# Mutating a minibinder against a DjlA domain protein

The target is a co-chaperone DjlA N-terminal domain-containing protein from Chitinophagaceae.

Target sequence: MHSLPIETEQEAAVAILFASVLFTGQQLTQAQIEHLSRMLVMSARFRGHSLNDLTRKALSLQAEHGSKKLIEEAAPLVDEEFKETLFAMACEIMTADGKVDEKESEIIAMIAIYLGLSMETMKMILTTYMIRNRWNIQIIERE

Starting binder sequence: MTLEELREKGQRYFARDPKKSKAFEKAFEVFEKIYDENMETTGLTEEEVVFILLILYRAFVILMN

The two are predicted to dock like this:
Amino acid sequence: MHSLPIETEQEAAVAILFASVLFTGQQLTQAQIEHLSRMLVMSARFRGHSLNDLTRKALSLQAEHGSKKLIEEAAPLVDEEFKETLFAMACEIMTADGKVDEKESEIIAMIAIYLGLSMETMKMILTTYMIRNRWNIQIIERE
Amino acid sequence: MTLEELREKGQRYFARDPKKSKAFEKAFEVFEKIYDENMETTGLTEEEVVFILLILYRAFVILMN
């Protein structure tokens, strides 16, 4: 199996974040782009790296290979110290727009497992973000 | 989704593999404890807690495959 051309842990991390928001097949909104950009700018982990280059590569890889393969290949390349933070960033994006559904449950679980996170860590972070965003989240039910 | 619907989902998924089915039932005991703890200690609704558990269930499925 040919591995994807992911060269740095920063590339891997950004690829995972874009894979998570593009998993549903929808195009990124300007608001999603701005939210992701703010998260990346605020993180010291990406200092010294071109966010534009990281973003373009992540989008290209996701378009060519899809979210699931990109997450599977990128997750082992993320530095151990950053894995929990990256998962929290993915959860933040998932819960920020006020809608969560069963399709998102699959991609979030994949990210956590391929990053090697424990069930306890997953529970802790997921519970926190559900609490953080519950007043912004629309209930998942039929209309 | 209810907690029982999630249990039934996992029972159906693992039904043909007795070892994995037994492992799932043990994992679901942990899910039940997490459900009870969250319902007792947070203001989350049953639907919100079960959604957390659905993610944990999907993680369990990935680990078992």
């Amino acid at each position: 199996m040919h591995s994807l051309p992911i060269e740095t842990e920063q590339e891997a991390a950004v690829a995972i974040l874009f894979a998570s928001v593009l998993f549903t097949g929808q195009q990124l909104t300007q608001a999603q782009i701005e939210h992701l950009s703010r998260m990346l700018v605020m993180s010291a982990r990406f200092r010294g790296h071109s966010l534009n280059d990281l973003t373009r590569k992540a989008l290209s890889l996701q378009a060519e290979h899809g979210s699931k393969k990109l997450i599977e290949e990128a997750a082992p390349l993320v530095d151990e110290e950053f894995k929990e933070t990256l998962f929290a960033m993915a959860c933040e994006i998932m819960t920020a727009d006020g809608k969560v559904d069963e399709k998102e449950s699959e991609i979030i679980a994949m990210i956590a497992i391929y990053l090697g996170l424990s069930m306890e860590t997953m529970k802790m972070i997921l519970t926190t973000y559900m609490i953080r965003n519950r007043w912004n989240i629309q209930i998942i039910e039929r209309e | 989704m209810t907690l029982e619907e999630l249990r039934e989902k996992g029972q159906r998924y693992f039904a043909r593999d007795p070892k994995k089915s037994k492992a799932f039932e043990k994992a679901f005991e942990v899910f039940e404890k997490i459900y009870d703890e969250n319902m007792e200690t947070t203001g989350l609704t049953e639907e919100e807690v079960v959604f957390i558990l659905l993610i944990l269930y999907r993680a369990f499925v990935i680990l078992m495959n």

All structures, and all effects on binding, are computed rather than measured.

## Trial 1: Phe51Tyr, Leu54Gln, Leu56Val

With Phe51Tyr, Leu54Gln and Leu56Val in the binder's third helix, binding is expected to fall sharply relative to the starting design, which remains the parent. Tyr51 adds a hydrogen bond to the backbone of target Asp101, but Gln54 gives up target Glu102 and Ser105, and the shorter Val56 scarcely reaches target Met119 and Met122. Lost packing may outweigh the new bond.

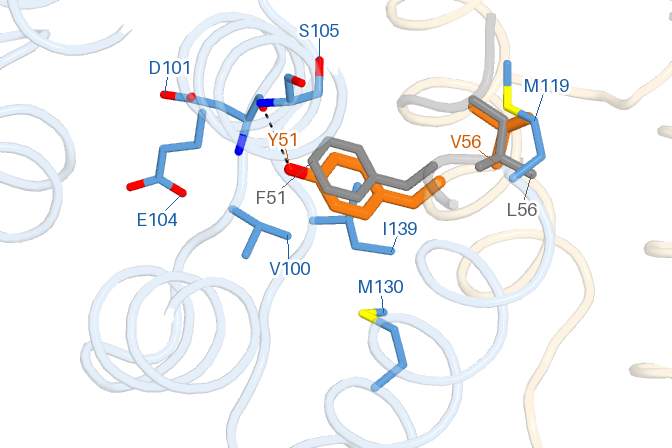
Phe51Tyr and Leu56Val near target Val100, Asp101 and Met119, with old side chains gray, new ones orange and target residues blue. Dashes in these pictures mark polar contacts in a single prediction; a bond that most other predictions lack is treated as absent in the text.

## Trial 2: Glu48Gln, Leu56Trp, Phe60Tyr

According to the model, combining Glu48Gln, Leu56Trp and Phe60Tyr decreases binding. Gln48 trades a salt bridge with target Arg134 for a hydrogen bond to its backbone, while position 60 stays peripheral. Trp56 reaches target Lys123 and bonds to the backbone of target Met119, but binder Ile52 loses target Leu126, suggesting that the bulky indole disturbs nearby packing.

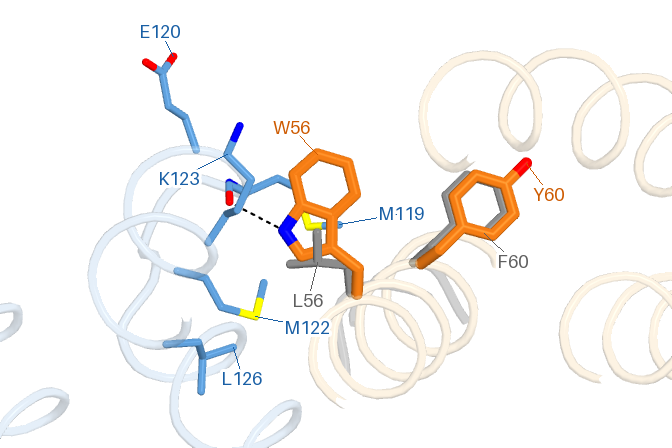
Leu56Trp and Phe60Tyr beside target Met119, Met122 and Lys123.

## Trial 3: Glu48Tyr, Phe51Val, Ile55Val

Predicted affinity with Glu48Tyr, Phe51Val and Ile55Val stays about the same, and the parent is kept. Tyr48 loses the salt bridge but bonds to the backbone of target Gly98. Val51 exchanges target Asp101 and Ser105 for Met130, while Val55 keeps the isoleucine's partners and adds target Met122. Gains and losses may cancel.

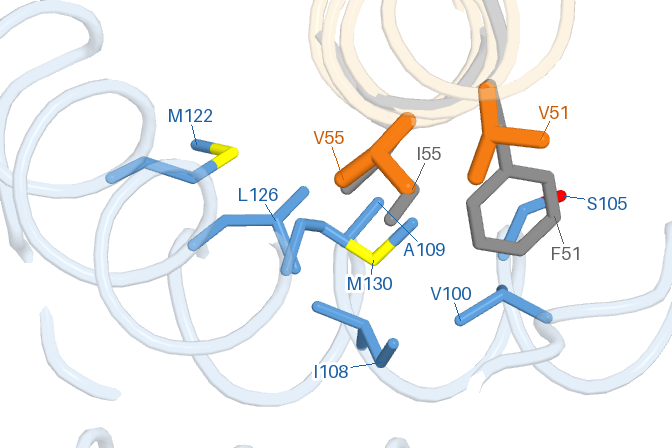
Ile55Val and Phe51Val among target Val100, Ile108, Leu126 and Met130.

## Trial 4: Glu48Val, Arg58Trp, Ile62Glu

With Glu48Val, Arg58Trp and Ile62Glu, modelled binding comes out much weaker. Trp58 preserves a hydrogen bond to target Ser105, but Val48 cannot pair with target Arg134. Glu62 bonds to target Tyr114 while abandoning target Ala109 and Met110, and a carboxylate probably suits this nonpolar patch poorly.

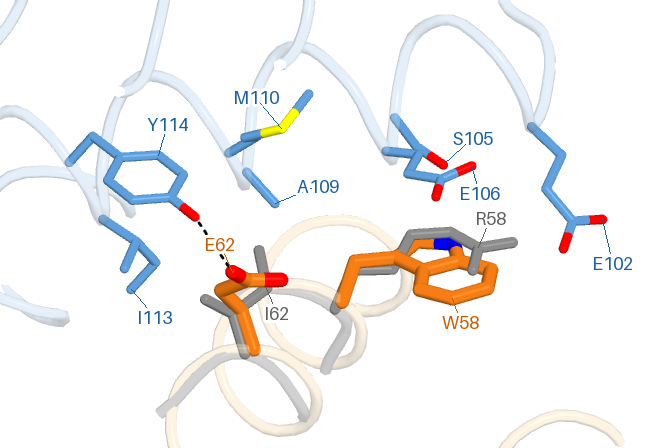
Arg58Trp and Ile62Glu along target Ser105, Met110, Ile113 and Tyr114.

## Trial 5: Glu47Asp, Leu56Glu, Ile62Leu

Set against the parent, the Glu47Asp, Leu56Glu and Ile62Leu variant is predicted to bind far worse. Asp47 loses target Ile139, Glu56 loses target Met122, and Leu62 shifts from target Ala109 to Tyr114. Placing a charge where leucine met two methionines is a plausible cost.

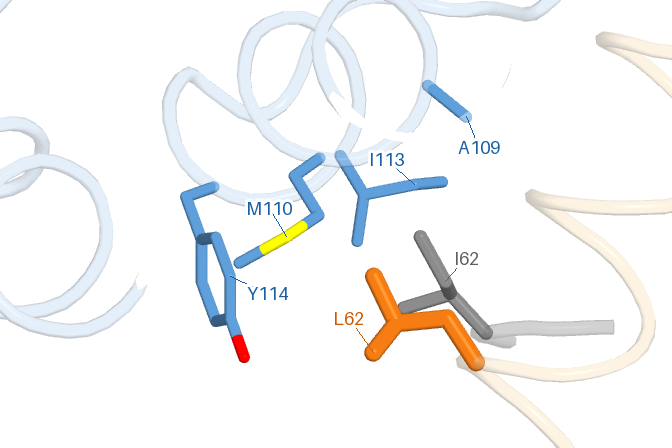
Ile62Leu with target Ala109, Met110, Ile113 and Tyr114.

## Trial 6: Leu44Glu, Phe51Ile, Leu56Phe

Together, Leu44Glu, Phe51Ile and Leu56Phe amount to a large predicted loss. In the parent's loop, Leu44 lies against target Met130, Ile131 and Arg134. Glutamate makes only glancing contact, and neighbouring binder Gly43 loses its backbone hydrogen bond to target Arg134. Ile51 trades target Asp101 and Ser105 for Met130, and Phe56 adds target Lys123. A loosened loop may contribute to the loss.

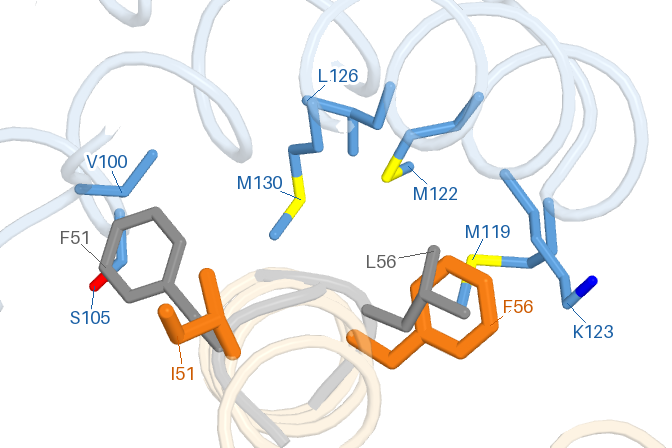
Phe51Ile and Leu56Phe near target Val100, Met119, Lys123 and Met130.

## Trial 7: Glu47His, Leu56Phe, Arg58Met

Once Glu47His, Leu56Phe and Arg58Met are introduced, binding is expected to drop steeply. His47 leaves target Ile139, and Met58 forfeits the hydrogen bond to target Ser105. Phe56 again reaches target Lys123, which now parts from binder Ile34. Both crowding and the missing bond could matter.

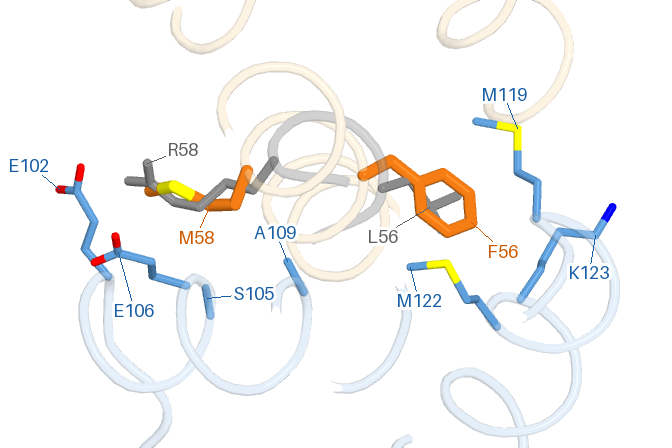
Arg58Met and Leu56Phe facing target Ser105, Glu106, Met119 and Lys123.

## Trial 8: Ile55Leu, Leu56Gln, Leu63Val

In the model, Ile55Leu, Leu56Gln and Leu63Val greatly decrease binding. The original side chains cover a hydrophobic stretch that includes target Ile108, Ile113, Met119 and Leu126. The variant cannot be placed reliably on the target, so there are no new contacts to interpret.

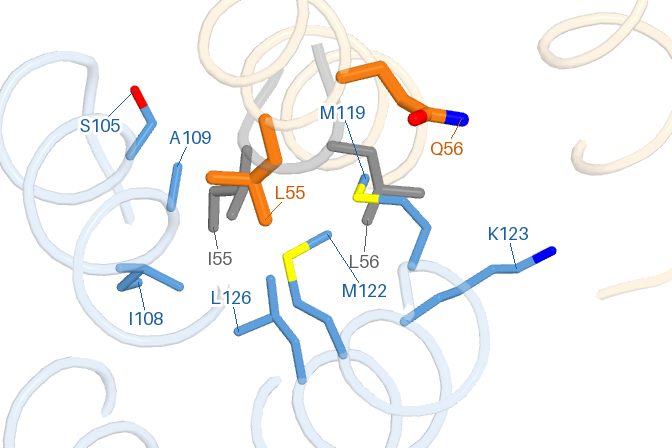
Ile55Leu and Leu56Gln with target Ile108, Met119, Met122 and Leu126.

## Trial 9: Ile62Leu

Predicted affinity for Ile62Leu alone is essentially unchanged, and the mutation is not kept. Leucine covers target Ala109, Met110 and Ile113 just as isoleucine does. This tolerance points to Glu47Asp, Leu56Glu or the combination as the trouble in trial 5.

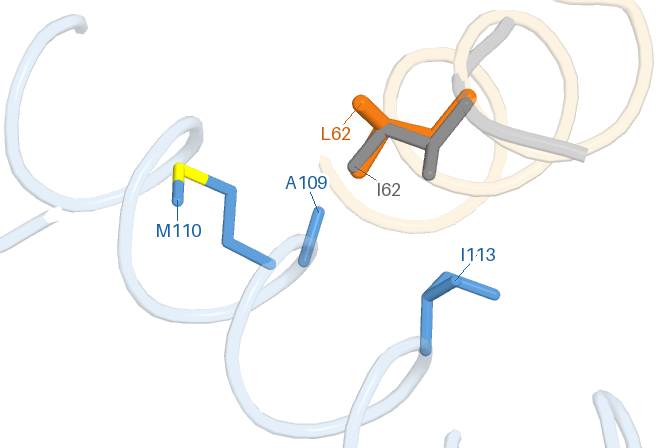
Ile62Leu against target Ala109, Met110 and Ile113.

## Trial 10: Glu48Gln

With Glu48Gln alone, computed binding comes out stronger, and this variant becomes the parent. Near the start of the third helix, glutamine keeps the contact with target Met130 and replaces the salt bridge to target Arg134 with a hydrogen bond to that residue's backbone. An amide can donate such a bond and is cheaper to shield from water than a carboxylate, which may explain the gain. The loss in trial 2 thus probably involves its other mutations.

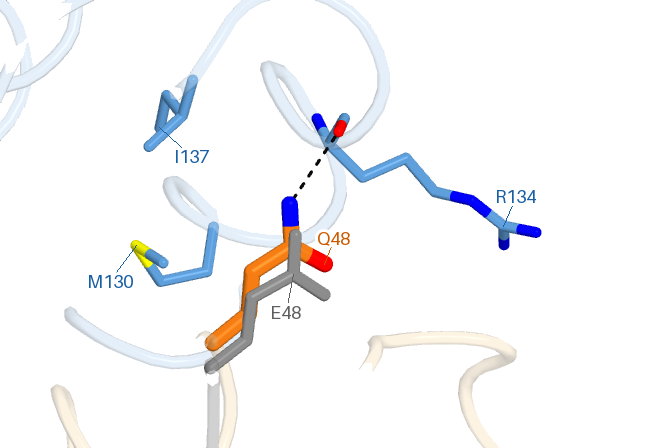
Glu48Gln beside target Met130, Arg134 and Ile137.

## Trial 11: Arg58Glu, Ala59Gly, Ile62Met

Compared with the new parent, the Arg58Glu, Ala59Gly and Ile62Met variant has far worse predicted binding. Glu58 loses the bond to target Ser105 and brings negative charge toward target Glu106. Gly59 gives up target Met119 and Met122, while Met62 moves from target Ala109 to Tyr114. Repulsion, lost packing and glycine's low helix propensity may all contribute.

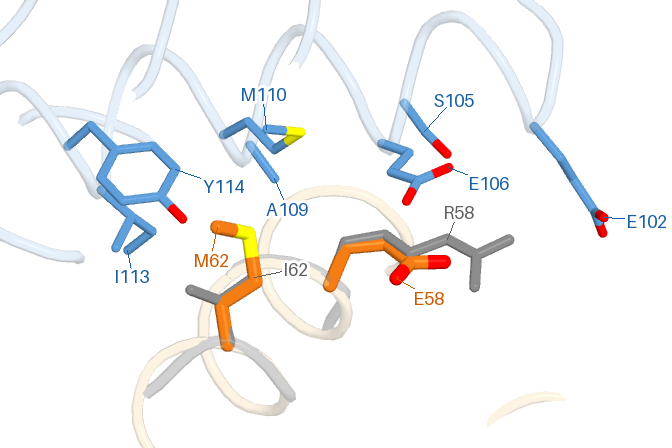
Ile62Met and Arg58Glu along target Glu102, Ser105, Glu106 and Ile113.

## Trial 12: Gly43Tyr

Gly43Tyr represents a large loss in modelled binding. This loop position keeps its backbone hydrogen bond to target Arg134, but the ring finds no partner. Binder Gln48 switches its bond from the backbone of target Arg134 to that of Met130, and binder Ile52 loses target Leu126. Glycine may permit a loop shape that tyrosine strains.

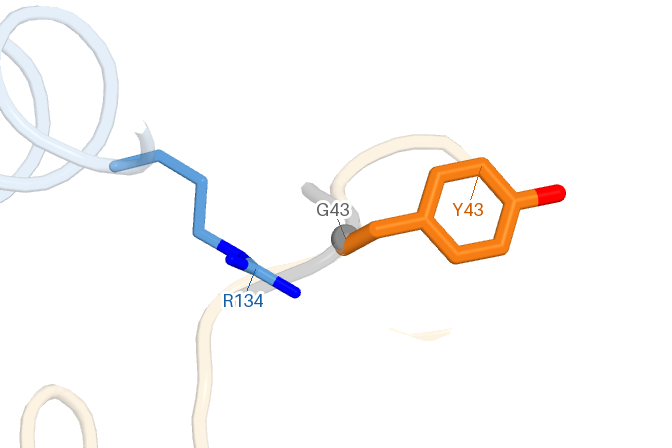
Gly43Tyr next to target Arg134.

## Trial 13: Leu54Ile

With Leu54Ile, binding is expected to stay level, so the parent stands. Leucine rests against target Glu102 and Ser105, whereas isoleucine only grazes the serine. Either that packing matters little, or new contacts compensate, including a backbone hydrogen bond from binder Met1 to target Glu141.

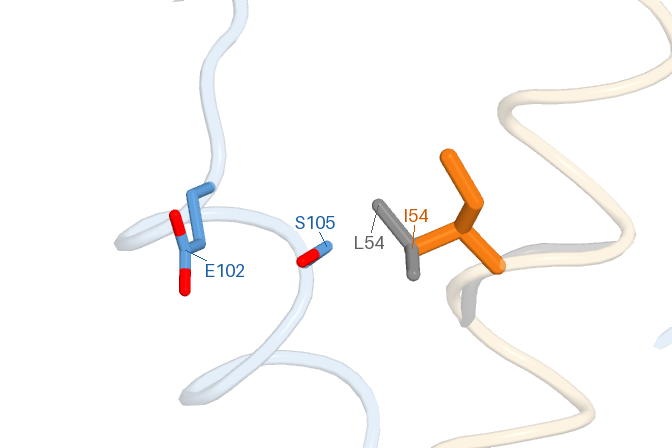
Leu54Ile near target Glu102 and Ser105.

## Trial 14: Glu47Asp, Phe51Trp, Ile62Val

The model indicates that Glu47Asp, Phe51Trp and Ile62Val together decrease binding. Trp51 gains target Ile108 and Met130 but loses target Met94 and Asp101. Asp47 hardly reaches target Ile139, and Val62 retains only target Ile113. The shortened side chains may surrender more than the larger ring supplies.

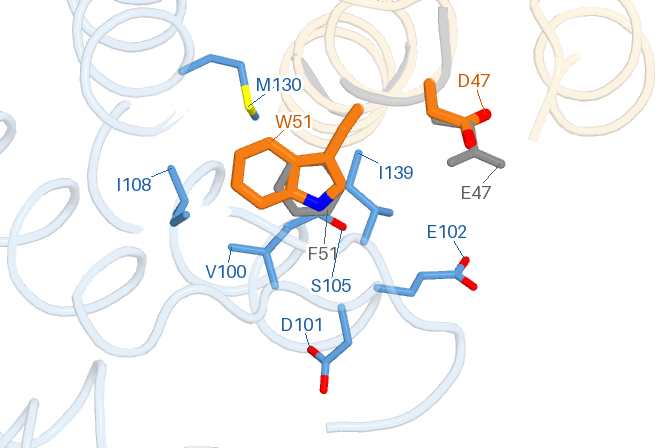
Phe51Trp and Glu47Asp among target Val100, Ile108, Met130 and Ile139.

## Trial 15: Ile34Tyr

Predicted affinity for Ile34Tyr goes down sharply. Ile34, in the binder's second helix, lies against target Lys123. An aromatic ring may not fit there, but the variant yields no dependable binding arrangement to support that inference.

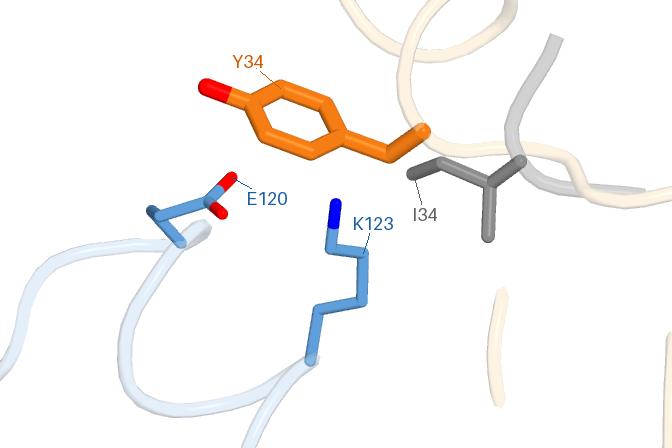
Ile34Tyr, laid onto the parent's pose, near target Glu120 and Lys123.

## Trial 16: Val30Lys, Glu47Lys, Arg58Asn

With Val30Lys, Glu47Lys and Arg58Asn, modelled binding comes out stronger, and all three pass into the new parent. Position 30, in the second helix, has no lasting target contact before or after. Lys47 loosens the contact with target Ile139 but brings positive charge near target Glu141, and the compact Asn58 keeps the hydrogen bond to target Ser105.

Binder Lys9 gains a salt bridge with target Glu102, and binder Met1 bonds to target Glu141, though both contacts also arise in variants that do not improve. Better charge matching is plausible, but no single mutation can be credited.

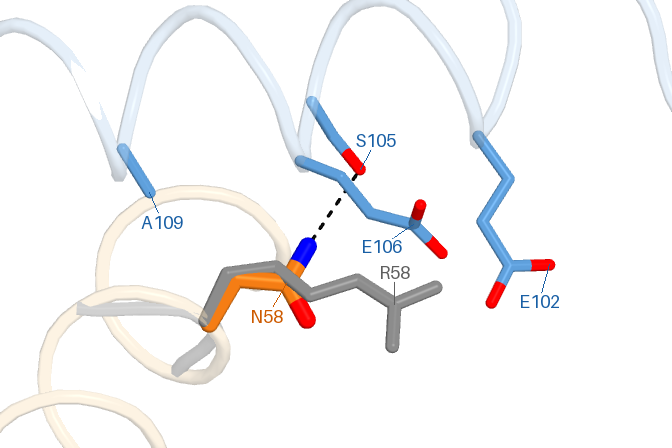
Arg58Asn facing target Glu102, Ser105 and Glu106.

## Trial 17: Gly43Tyr, Gln48Glu, Leu56Tyr

Against this parent, the Gly43Tyr, Gln48Glu and Leu56Tyr variant is computed to bind far worse. Tyr43 now touches target Ile131, Tyr56 keeps target Met119 and Met122, and Glu48 restores the salt bridge to target Arg134 at the expense of the backbone bond. The result agrees with the single mutations that favor glycine at 43 and glutamine at 48.

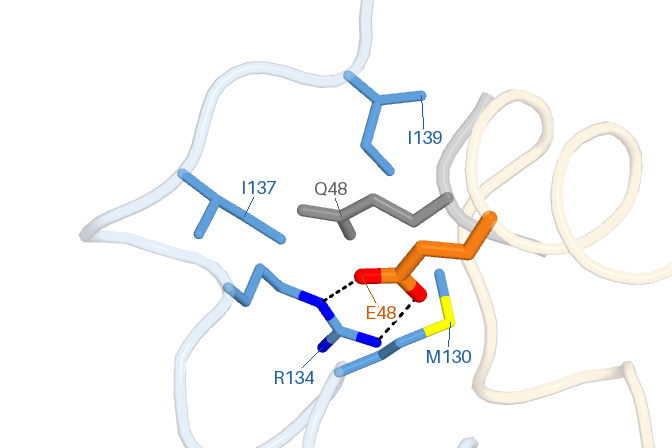
Gln48Glu beside target Met130, Arg134 and Ile139.

## Trial 18: Ala59Leu

Ala59Leu is a large predicted loss and is not kept. Leucine meets the same target residues as alanine, Ile113, Met119 and Met122, while the loop's bond to target Arg134 passes from binder Gly43 to Thr42. The contacts alone do not explain so large an effect, though extra bulk in a tight site may displace the helix.

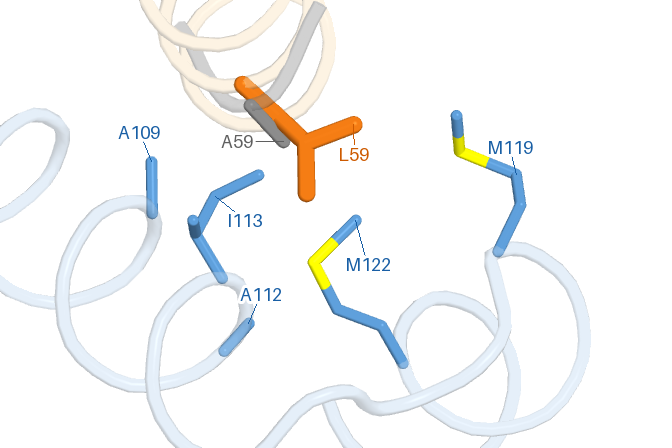
Ala59Leu among target Ala109, Ile113, Met119 and Met122.

## What this target wants from a binder

The best design comes from trial 16 and carries Val30Lys, Glu47Lys, Glu48Gln and Arg58Asn. Its interface is confidently modelled, and its predicted binding is far better than the starting design's.

Final binder sequence: MTLEELREKGQRYFARDPKKSKAFEKAFEKFEKIYDENMETTGLTEKQVVFILLILYNAFVILMN

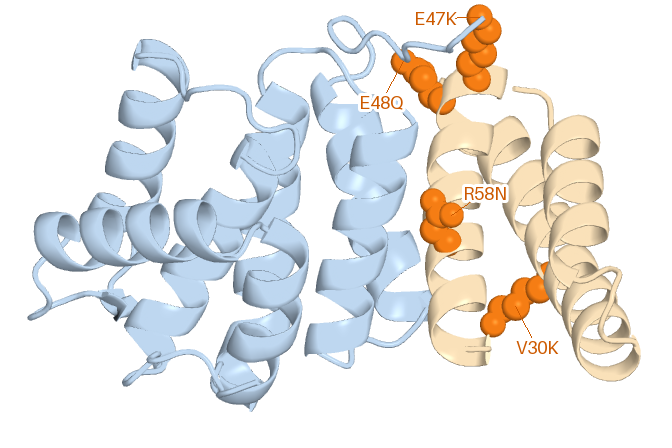
The final complex, with the target pale blue, the binder pale orange and the mutated side chains as orange spheres.

The predictions favor a hydrophobic face on the binder's third helix, formed by Phe51, Ile52, Ile55, Leu56, Ala59, Ile62 and Leu63. Size appears to matter: position 59 prefers alanine to leucine, whereas 54 and 62 accept either leucine or isoleucine. Every variant replacing Leu56 fares worse, although none changes it alone.

Around that face, the predictions favor neutral hydrogen-bonding side chains: Gln48 for the backbone of target Arg134 and, less certainly, Asn58 for target Ser105, tested only alongside Lys30 and Lys47. They also favor keeping binder Ile34 against target Lys123, and the binder's Gly43 and Leu44 loop against target Met130, Ile131 and Arg134.

The clearest changes to avoid are tyrosine at binder positions 34 or 43 and leucine at 59. Combined mutations also caution against glutamate at 44, 56 and 62, which face largely nonpolar surface, and at 58, which faces the target's own acidic residues.